Q: The target is a C-type lysozyme inhibitor domain-containing protein from Cyanophyceae.

Target sequence: MKLAKLFALALAISPFYHQPAQAFSVCGLRPPEASFKTESRLVTICIGEASFQMVITFHDGTGYEIFPVIEREGNTFRASSQDGIRNFIIDDSTFVIGTDGEMPIREKVLESN

Starting minibinder: QAAVEELAASMTEEQLREWAEKMEQAFERYERNGGQPVGPDGEPMSPPEFYYYYFYFRHALRLRRRR

Predicted complex (target, then binder):
Amino acid sequence: MKLAKLFALALAISPFYHQPAQAFSVCGLRPPEASFKTESRLVTICIGEASFQMVITFHDGTGYEIFPVIEREGNTFRASSQDGIRNFIIDDSTFVIGTDGEMPIREKVLESN
Amino acid sequence: QAAVEELAASMTEEQLREWAEKMEQAFERYERNGGQPVGPDGEPMSPPEFYYYYFYFRHALRLRRRR
Repeated sequence: MKLAKLFALALAISPFYHQPAQAFSVCGLRPPEASFKTESRLVTICIGEASFQMVITFHDGTGYEIFPVIEREGNTFRASSQDGIRNFIIDDSTFVIGTDGEMPIREKVLESN
Repeated sequence: QAAVEELAASMTEEQLREWAEKMEQAFERYERNGGQPVGPDGEPMSPPEFYYYYFYFRHALRLRRRR
């Protein structure tokens, strides 16, 4: 009885660890909900425990940031930094970063999935 | 688009204030009601473009007032 339960639990965990794919490298073992390639960044929407997560990586490898998605409509996502100072809005065409006290950044989305 | 940058560059401080106020009012309506965001002239905008205009005019006005 106890050995059979432990064996079943181990099997459930093992398949999760056994599926490494390049598409999962940013979101871990889950496929991304959406991804957007911009001029300077890859913006990936990952499924988190409580909310979607916006993962922002630079093409030149200089940065990695992650923020909770606070609003979604279709393929449009908005995320914010914990202090609310930085706001990120993306759809299939455009990525915008609004930072309080700075000029906003706007980049074209070159590719989306 | 380049249009908002060119538009703001041609504006006086008074014009920037007017547009920033209109964008603030439009933002409040969009946050309250949802749906299609619209600019200060009533034209529809995509959400990223709408937020870009909103942040742009707030910051551009702030820069002009630094004197």

A: All structures here are computed, and each replacement's effect is inferred from a prediction rather than measured.

Q: What does F55N, in the binder's third helix, do?

A: Predicted affinity decreases sharply. The binder's F55 lies against target N87, G98 and P104, and with asparagine there the binder cannot be placed reliably. A small polar side chain probably cannot cover the surface that the flat ring does.

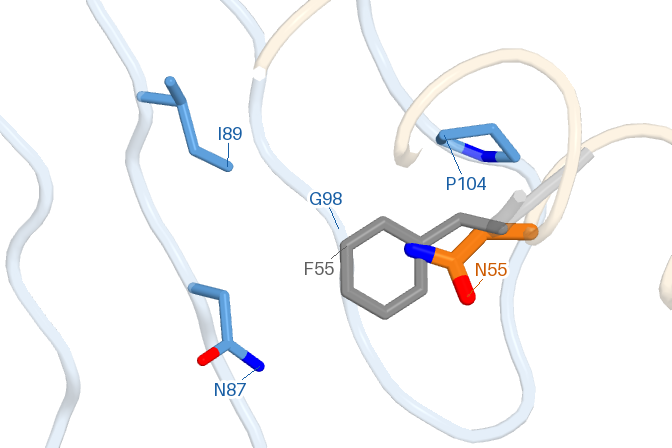
F55N laid onto the earlier pose near target N87, I89, G98 and P104, with the old side chain gray, the new one orange and target residues blue. Only one of the repeated predictions is pictured each time, with dashes for its possible hydrogen bonds; the text counts only contacts that most of the models share.

Q: And P48F, near the beginning of that helix?

A: It is predicted to impair binding severely. P48 nestles against target strand residues I89, I90, D91 and T94, while the phenylalanine variant has no dependable placement. Proline is compact and suits a helix's first turn, and a large ring may simply not fit.

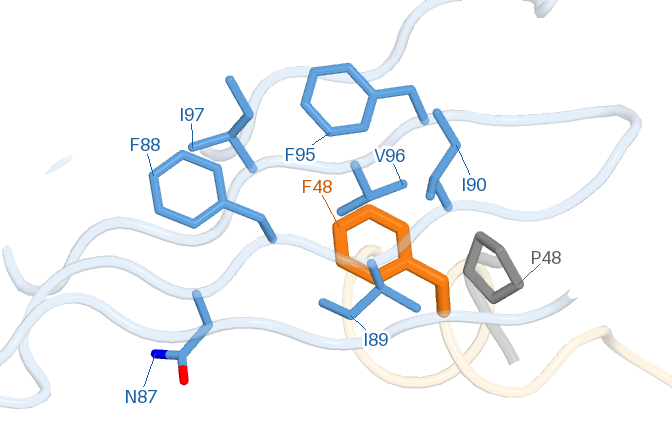
P48F laid onto the earlier pose, near target I89, I90 and V96.

Q: How does S46Y, in the loop just before, fare?

A: Predicted affinity falls steeply, and the binding arrangement becomes uncertain. The binder's S46 only grazes target D91, so little direct contact is at stake. Tyrosine may crowd the interface edge, or the helix may miss a serine that caps its beginning.

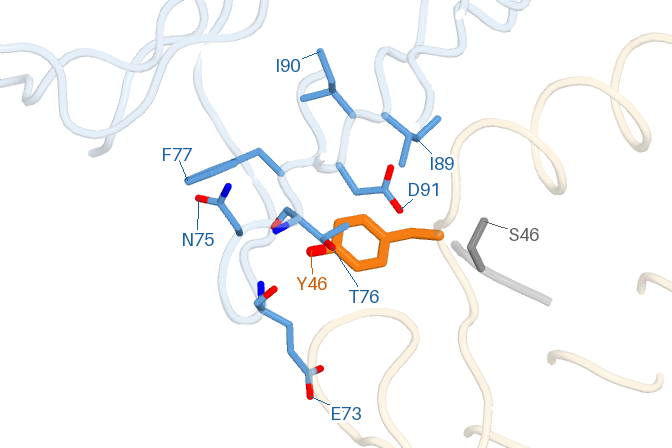
S46Y laid onto the earlier pose, near target T76, I89 and D91.

Q: What about F55Y?

A: This replacement is predicted to improve binding. Tyrosine keeps the ring against target N87, G98 and P104, reaches T99 and adds a hydrogen bond to N87. Elsewhere, binder E49 meets target R106, and binder H59 hydrogen-bonds to the backbone of target G101. A ring with a polar tip seems to suit this partly polar patch. F55Y is carried forward in the running best.

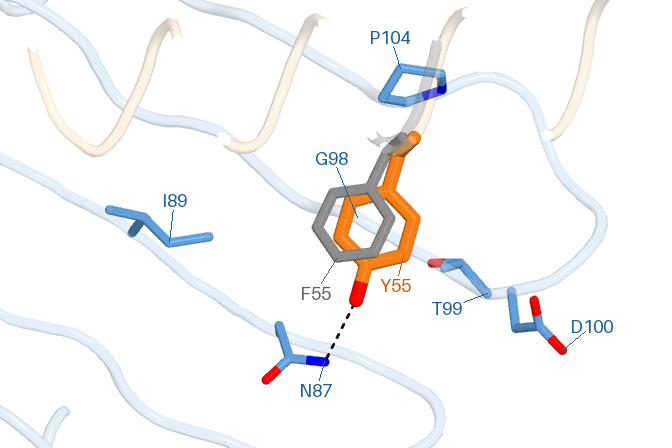
F55Y beside target N87, G98, T99 and P104.

Q: What happens with Y51D, also in the third helix?

A: A large decrease in affinity is predicted, with no trustworthy pose. The binder's Y51 hydrogen-bonds to target R78 and rests against both R78 and I89. Aspartate could in principle pair with arginine, but it is probably too short, and it offers little to the nonpolar I89.

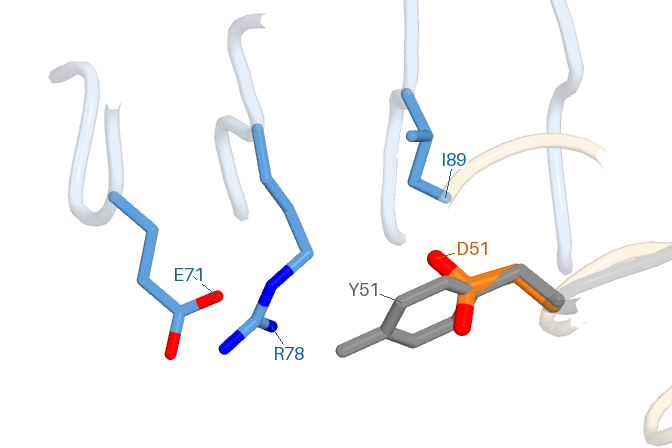
Y51D laid onto the earlier pose, near target E71, R78 and I89.

Q: Further along the helix, what does R58Y do?

A: It is predicted to impair binding greatly. Binder R58 forms a salt bridge with D100 in a target loop. Tyrosine cannot supply the positive charge, which may be why the variant finds no convincing position.

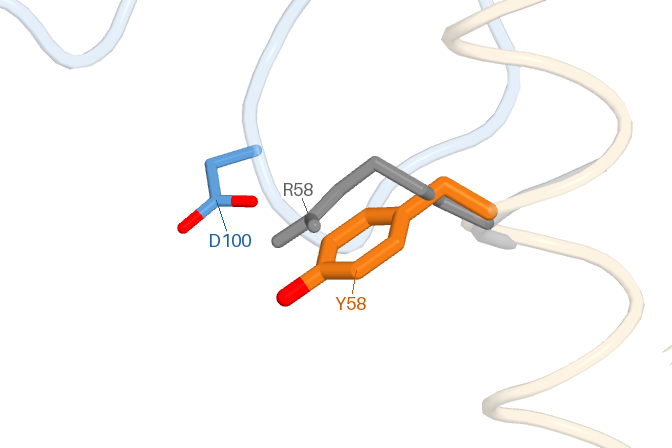
R58Y beside target D100.

Q: How about Y55L?

A: Predicted affinity decreases markedly. Leucine still touches target P104 but loses N87, G98 and T99. Also gone are the R58 salt bridge to target D100, the H59 hydrogen bond to target G101 and the P48 contact with target V96. Being hydrophobic is apparently not enough here without a ring's reach and flat shape.

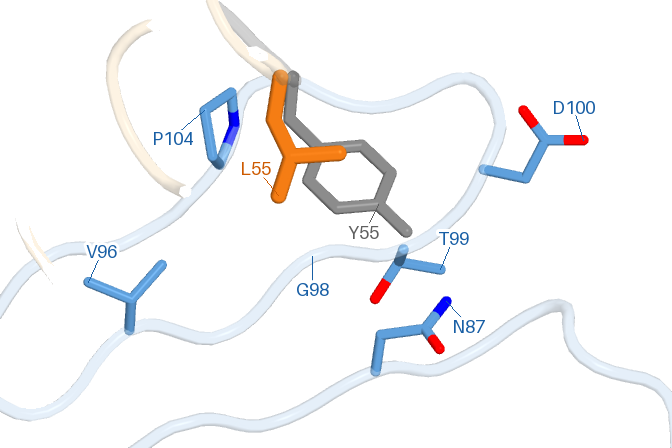
Y55L among target N87, G98, T99 and P104.

Q: What comes of A2T/Y55P, which changes the first and third helices together?

A: The pair is predicted to impair binding heavily, leaving the pose unresolved. Binder A2 only brushes target R106, whereas Y55 holds N87, G98, T99 and P104. Proline removes that ring and tends to kink a helix, making it the likelier cause, though this step cannot separate the two replacements.

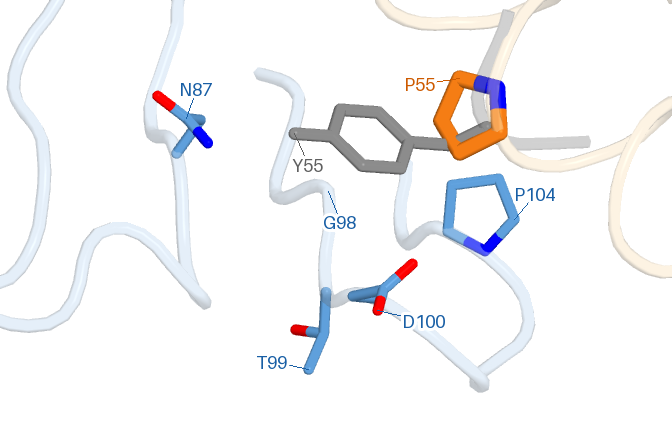
Y55P laid onto the earlier pose, near target N87, G98, T99 and P104.

Q: And R62V, toward the end of the third helix?

A: Predicted affinity is essentially unchanged. Binder R62 has a salt bridge to target D100, while valine makes no lasting contact. Binder H59 trades target M103 for G101, and binder L63 picks up M103. This salt bridge looks dispensable, perhaps because R58 can serve the same aspartate. The running best keeps R62.

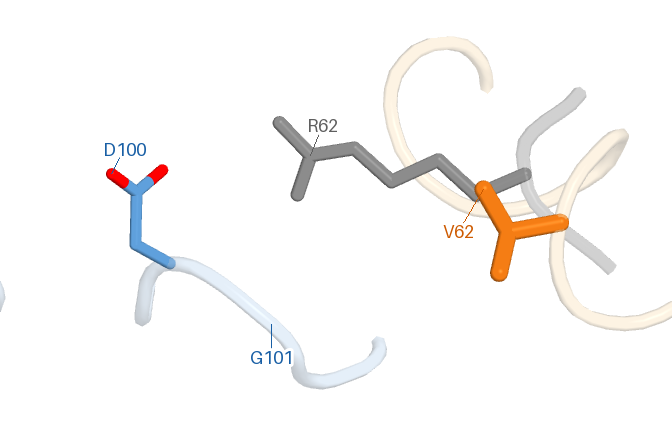
R62V near target D100 and G101.

Q: What does P48E do?

A: Predicted affinity drops a long way, and no reliable complex emerges. In the running best, P48 touches target I89, I90, D91, T94 and V96. Glutamate would bring a negative charge into a largely nonpolar site next to D91, which is probably unfavorable.

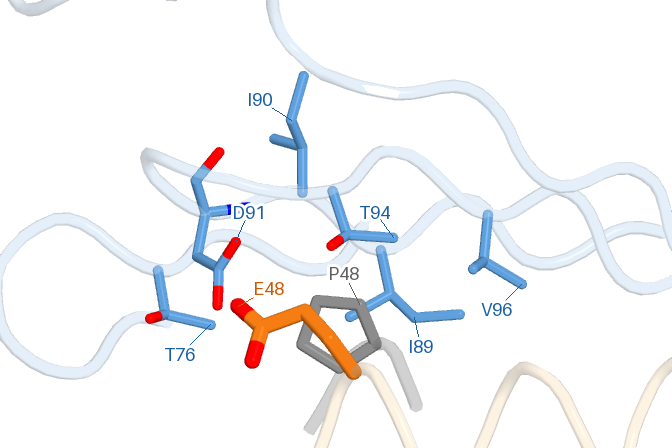
P48E laid onto the earlier pose, near target I89, I90, D91, T94 and V96.

Q: What about L63E, late in the third helix?

A: Predicted affinity increases. Neither leucine nor glutamate keeps a steady hold on the target. Elsewhere, binder Y55 gains contact with target D100 and binder R62 with G101, while binder E49 stops lying closely against R106. Glutamate may suit an exposed position among the binder's arginines, but the contacts do not really explain the gain. L63E joins the running best.

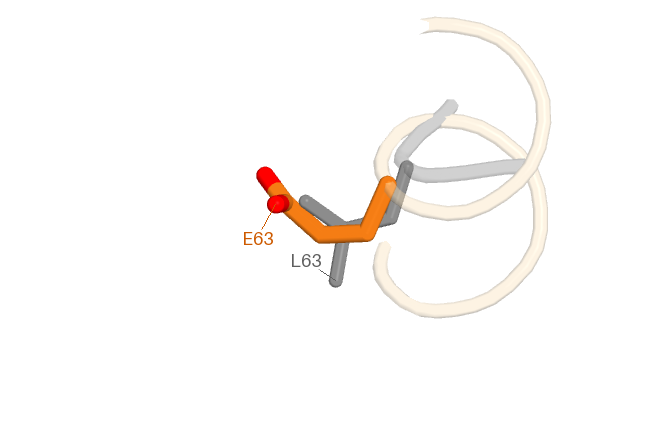
L63E, with no target residue close enough to be drawn.

Q: What does the reversion Y55F do in this background?

A: It leaves predicted affinity about level. The hydrogen bond to target N87 disappears, but phenylalanine touches N87, G98, T99, D100 and P104. The ring therefore seems to be the main requirement, and the earlier gain from tyrosine cannot safely be credited to its hydrogen bond alone. Y55 stays.

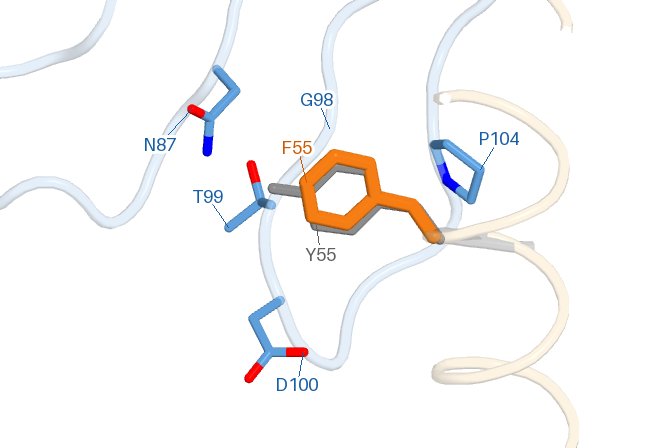
Y55F among target N87, G98, T99, D100 and P104.

Q: How does E49W, early in the same helix, fare?

A: No appreciable change in binding is predicted. Binder E49 forms a salt bridge with target R106, and tryptophan leans against that arginine instead. Arginine can partner either an acid or an aromatic face, so one interaction may offset the other. The running best retains E49.

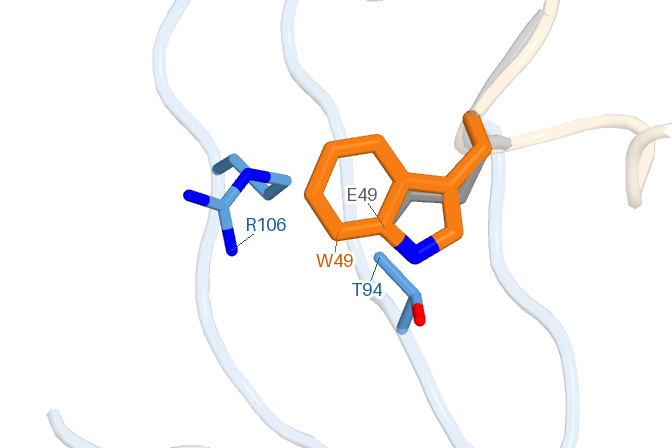
E49W near target T94 and R106.

Q: And P48D?

A: This is predicted to impair binding drastically. Proline's contacts with target I89, I90, D91, T94 and V96 give way to an undetermined pose. Aspartate is shorter than glutamate yet fares similarly, suggesting that negative charge is unwelcome here even on a small side chain.

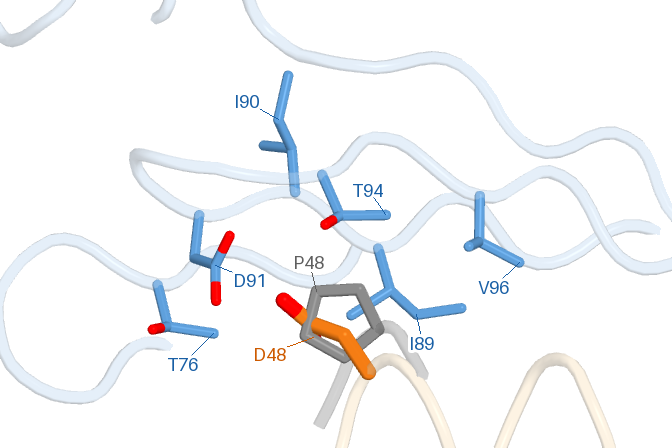
P48D laid onto the earlier pose, near target I89, I90, D91, T94 and V96.

Q: What about P48L?

A: Predicted affinity decreases, though less than with the acids or phenylalanine. Leucine touches the same target residues as proline. However, binder P47 loses target T76, E49 loses its salt bridge to target R106, and Y52 loses target I105. The site seems to accept an aliphatic side chain, but this bulkier one may unseat its neighbors.

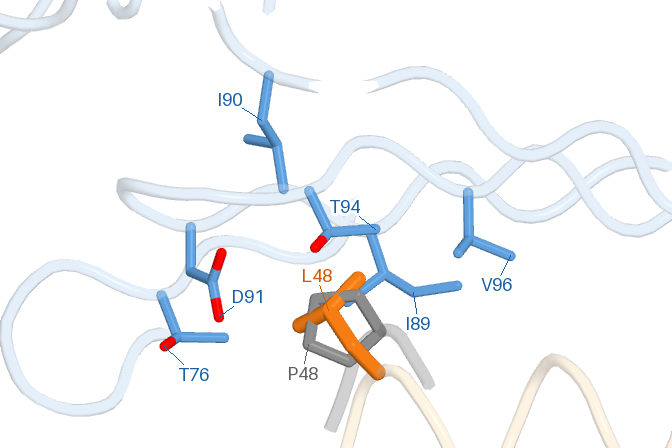
P48L among target T76, I89, I90, D91, T94 and V96.

Q: What happens with E31R/H59Y, in the second and third helices?

A: Together they are predicted to improve binding. Binder E31 lies near target E71 and R78 in the starting design, but it has no persistent contact in the running best, and neither does R31. Y59 rests against target E102 and M103, as histidine does. Its larger ring may cover that loop better, but the contacts do not show why the pair helps, and neither replacement can be credited alone. Both enter the running best.

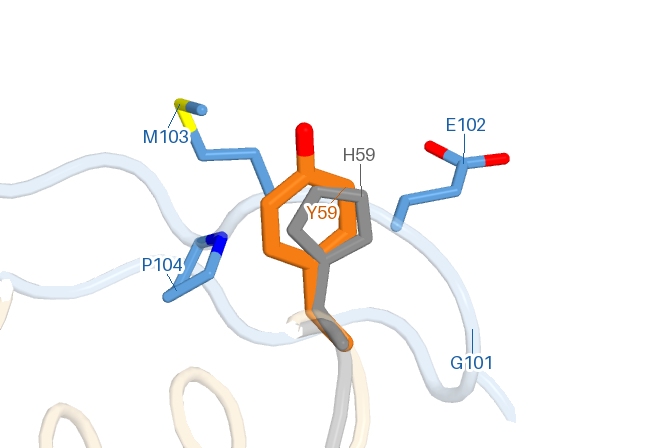
H59Y beside target G101, E102, M103 and P104.

Q: How does P48V fare?

A: It is predicted to impair binding. Valine preserves the contacts with target I89, I90, D91, T94 and V96, but binder P47 again loses target T76. Since even a small nonpolar substitute falls short, proline's rigid backbone probably helps to seat the beginning of the helix.

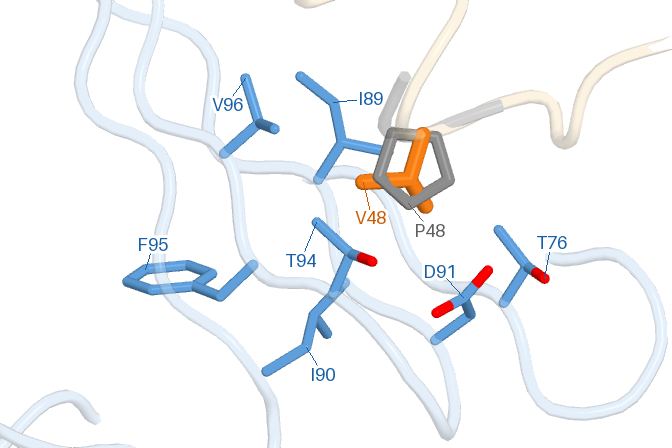
P48V among target T76, I89, I90, D91, T94 and V96.

Q: And Y59V?

A: Predicted affinity decreases substantially. The binder shifts, and position 59 leaves target E102 and M103 for E73 and T76. Binder E5 loses its salt bridge to target R106, while Y52 loses target I105 and Y55 loses target N87. A ring at 59, whether histidine or tyrosine, seems to help hold the helix in place, and valine is also less suited to a helix. The replacement is not kept.

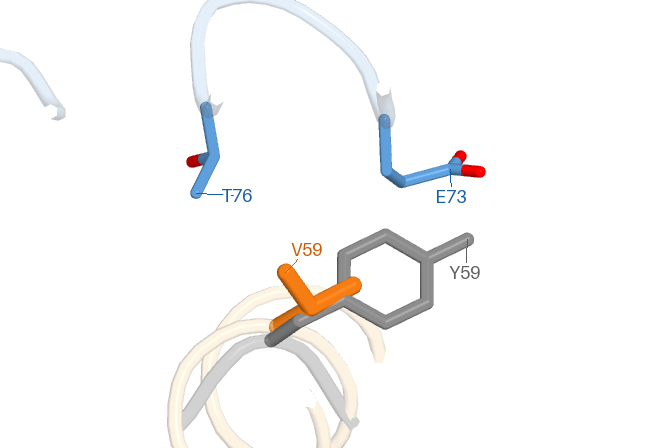
Y59V near target E73 and T76, with the old binder laid onto the new pose.

Q: Which design comes out best overall?

A: The one carrying E31R/F55Y/H59Y/L63E. Its predicted affinity is far higher than that of the starting design, and its interface is modelled with confidence.

Final sequence: QAAVEELAASMTEEQLREWAEKMEQAFERYRRNGGQPVGPDGEPMSPPEFYYYYYYFRYALRERRRR

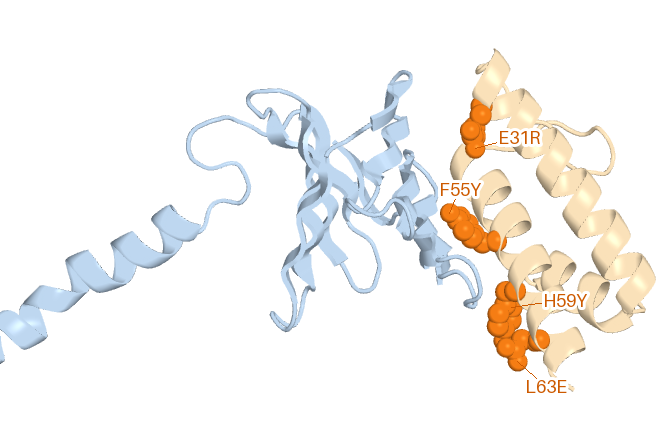
The whole final complex, with the target pale blue, the binder pale orange and the side chains that differ from the start as orange spheres.

Q: What does this target want from a binder?

A: The predictions favor a helix that lays aromatic side chains across the target's strands and the loop from D100 to P104. Binder position 55 needs a ring, tyrosine or phenylalanine, over target N87, G98 and P104. Position 51 favors tyrosine against target R78 and I89, and position 59 a ring against target E102 and M103. Binder Y52 and Y56 extend this surface over target V96 and M103 through R106, though no step tests them.

At the beginning of the helix, proline is favored at 48, against target I89, I90, D91, T94 and V96, with P47 beside target T76. Further along, the predictions favor arginine at 58 to pair with target D100. The edges look more forgiving: position 62 tolerates valine, and 49 can meet target R106 with glutamate or tryptophan. Binder Q1 and E5 also engage R106 but are untested. Glutamate is preferred to leucine at 63, despite having no steady target contact.

The predictions argue against an acid or a large ring at 48, where even leucine and valine carry a cost. They also disfavor tyrosine at 46 or 58, and trading the rings at 51, 55 or 59 for smaller, nonaromatic side chains.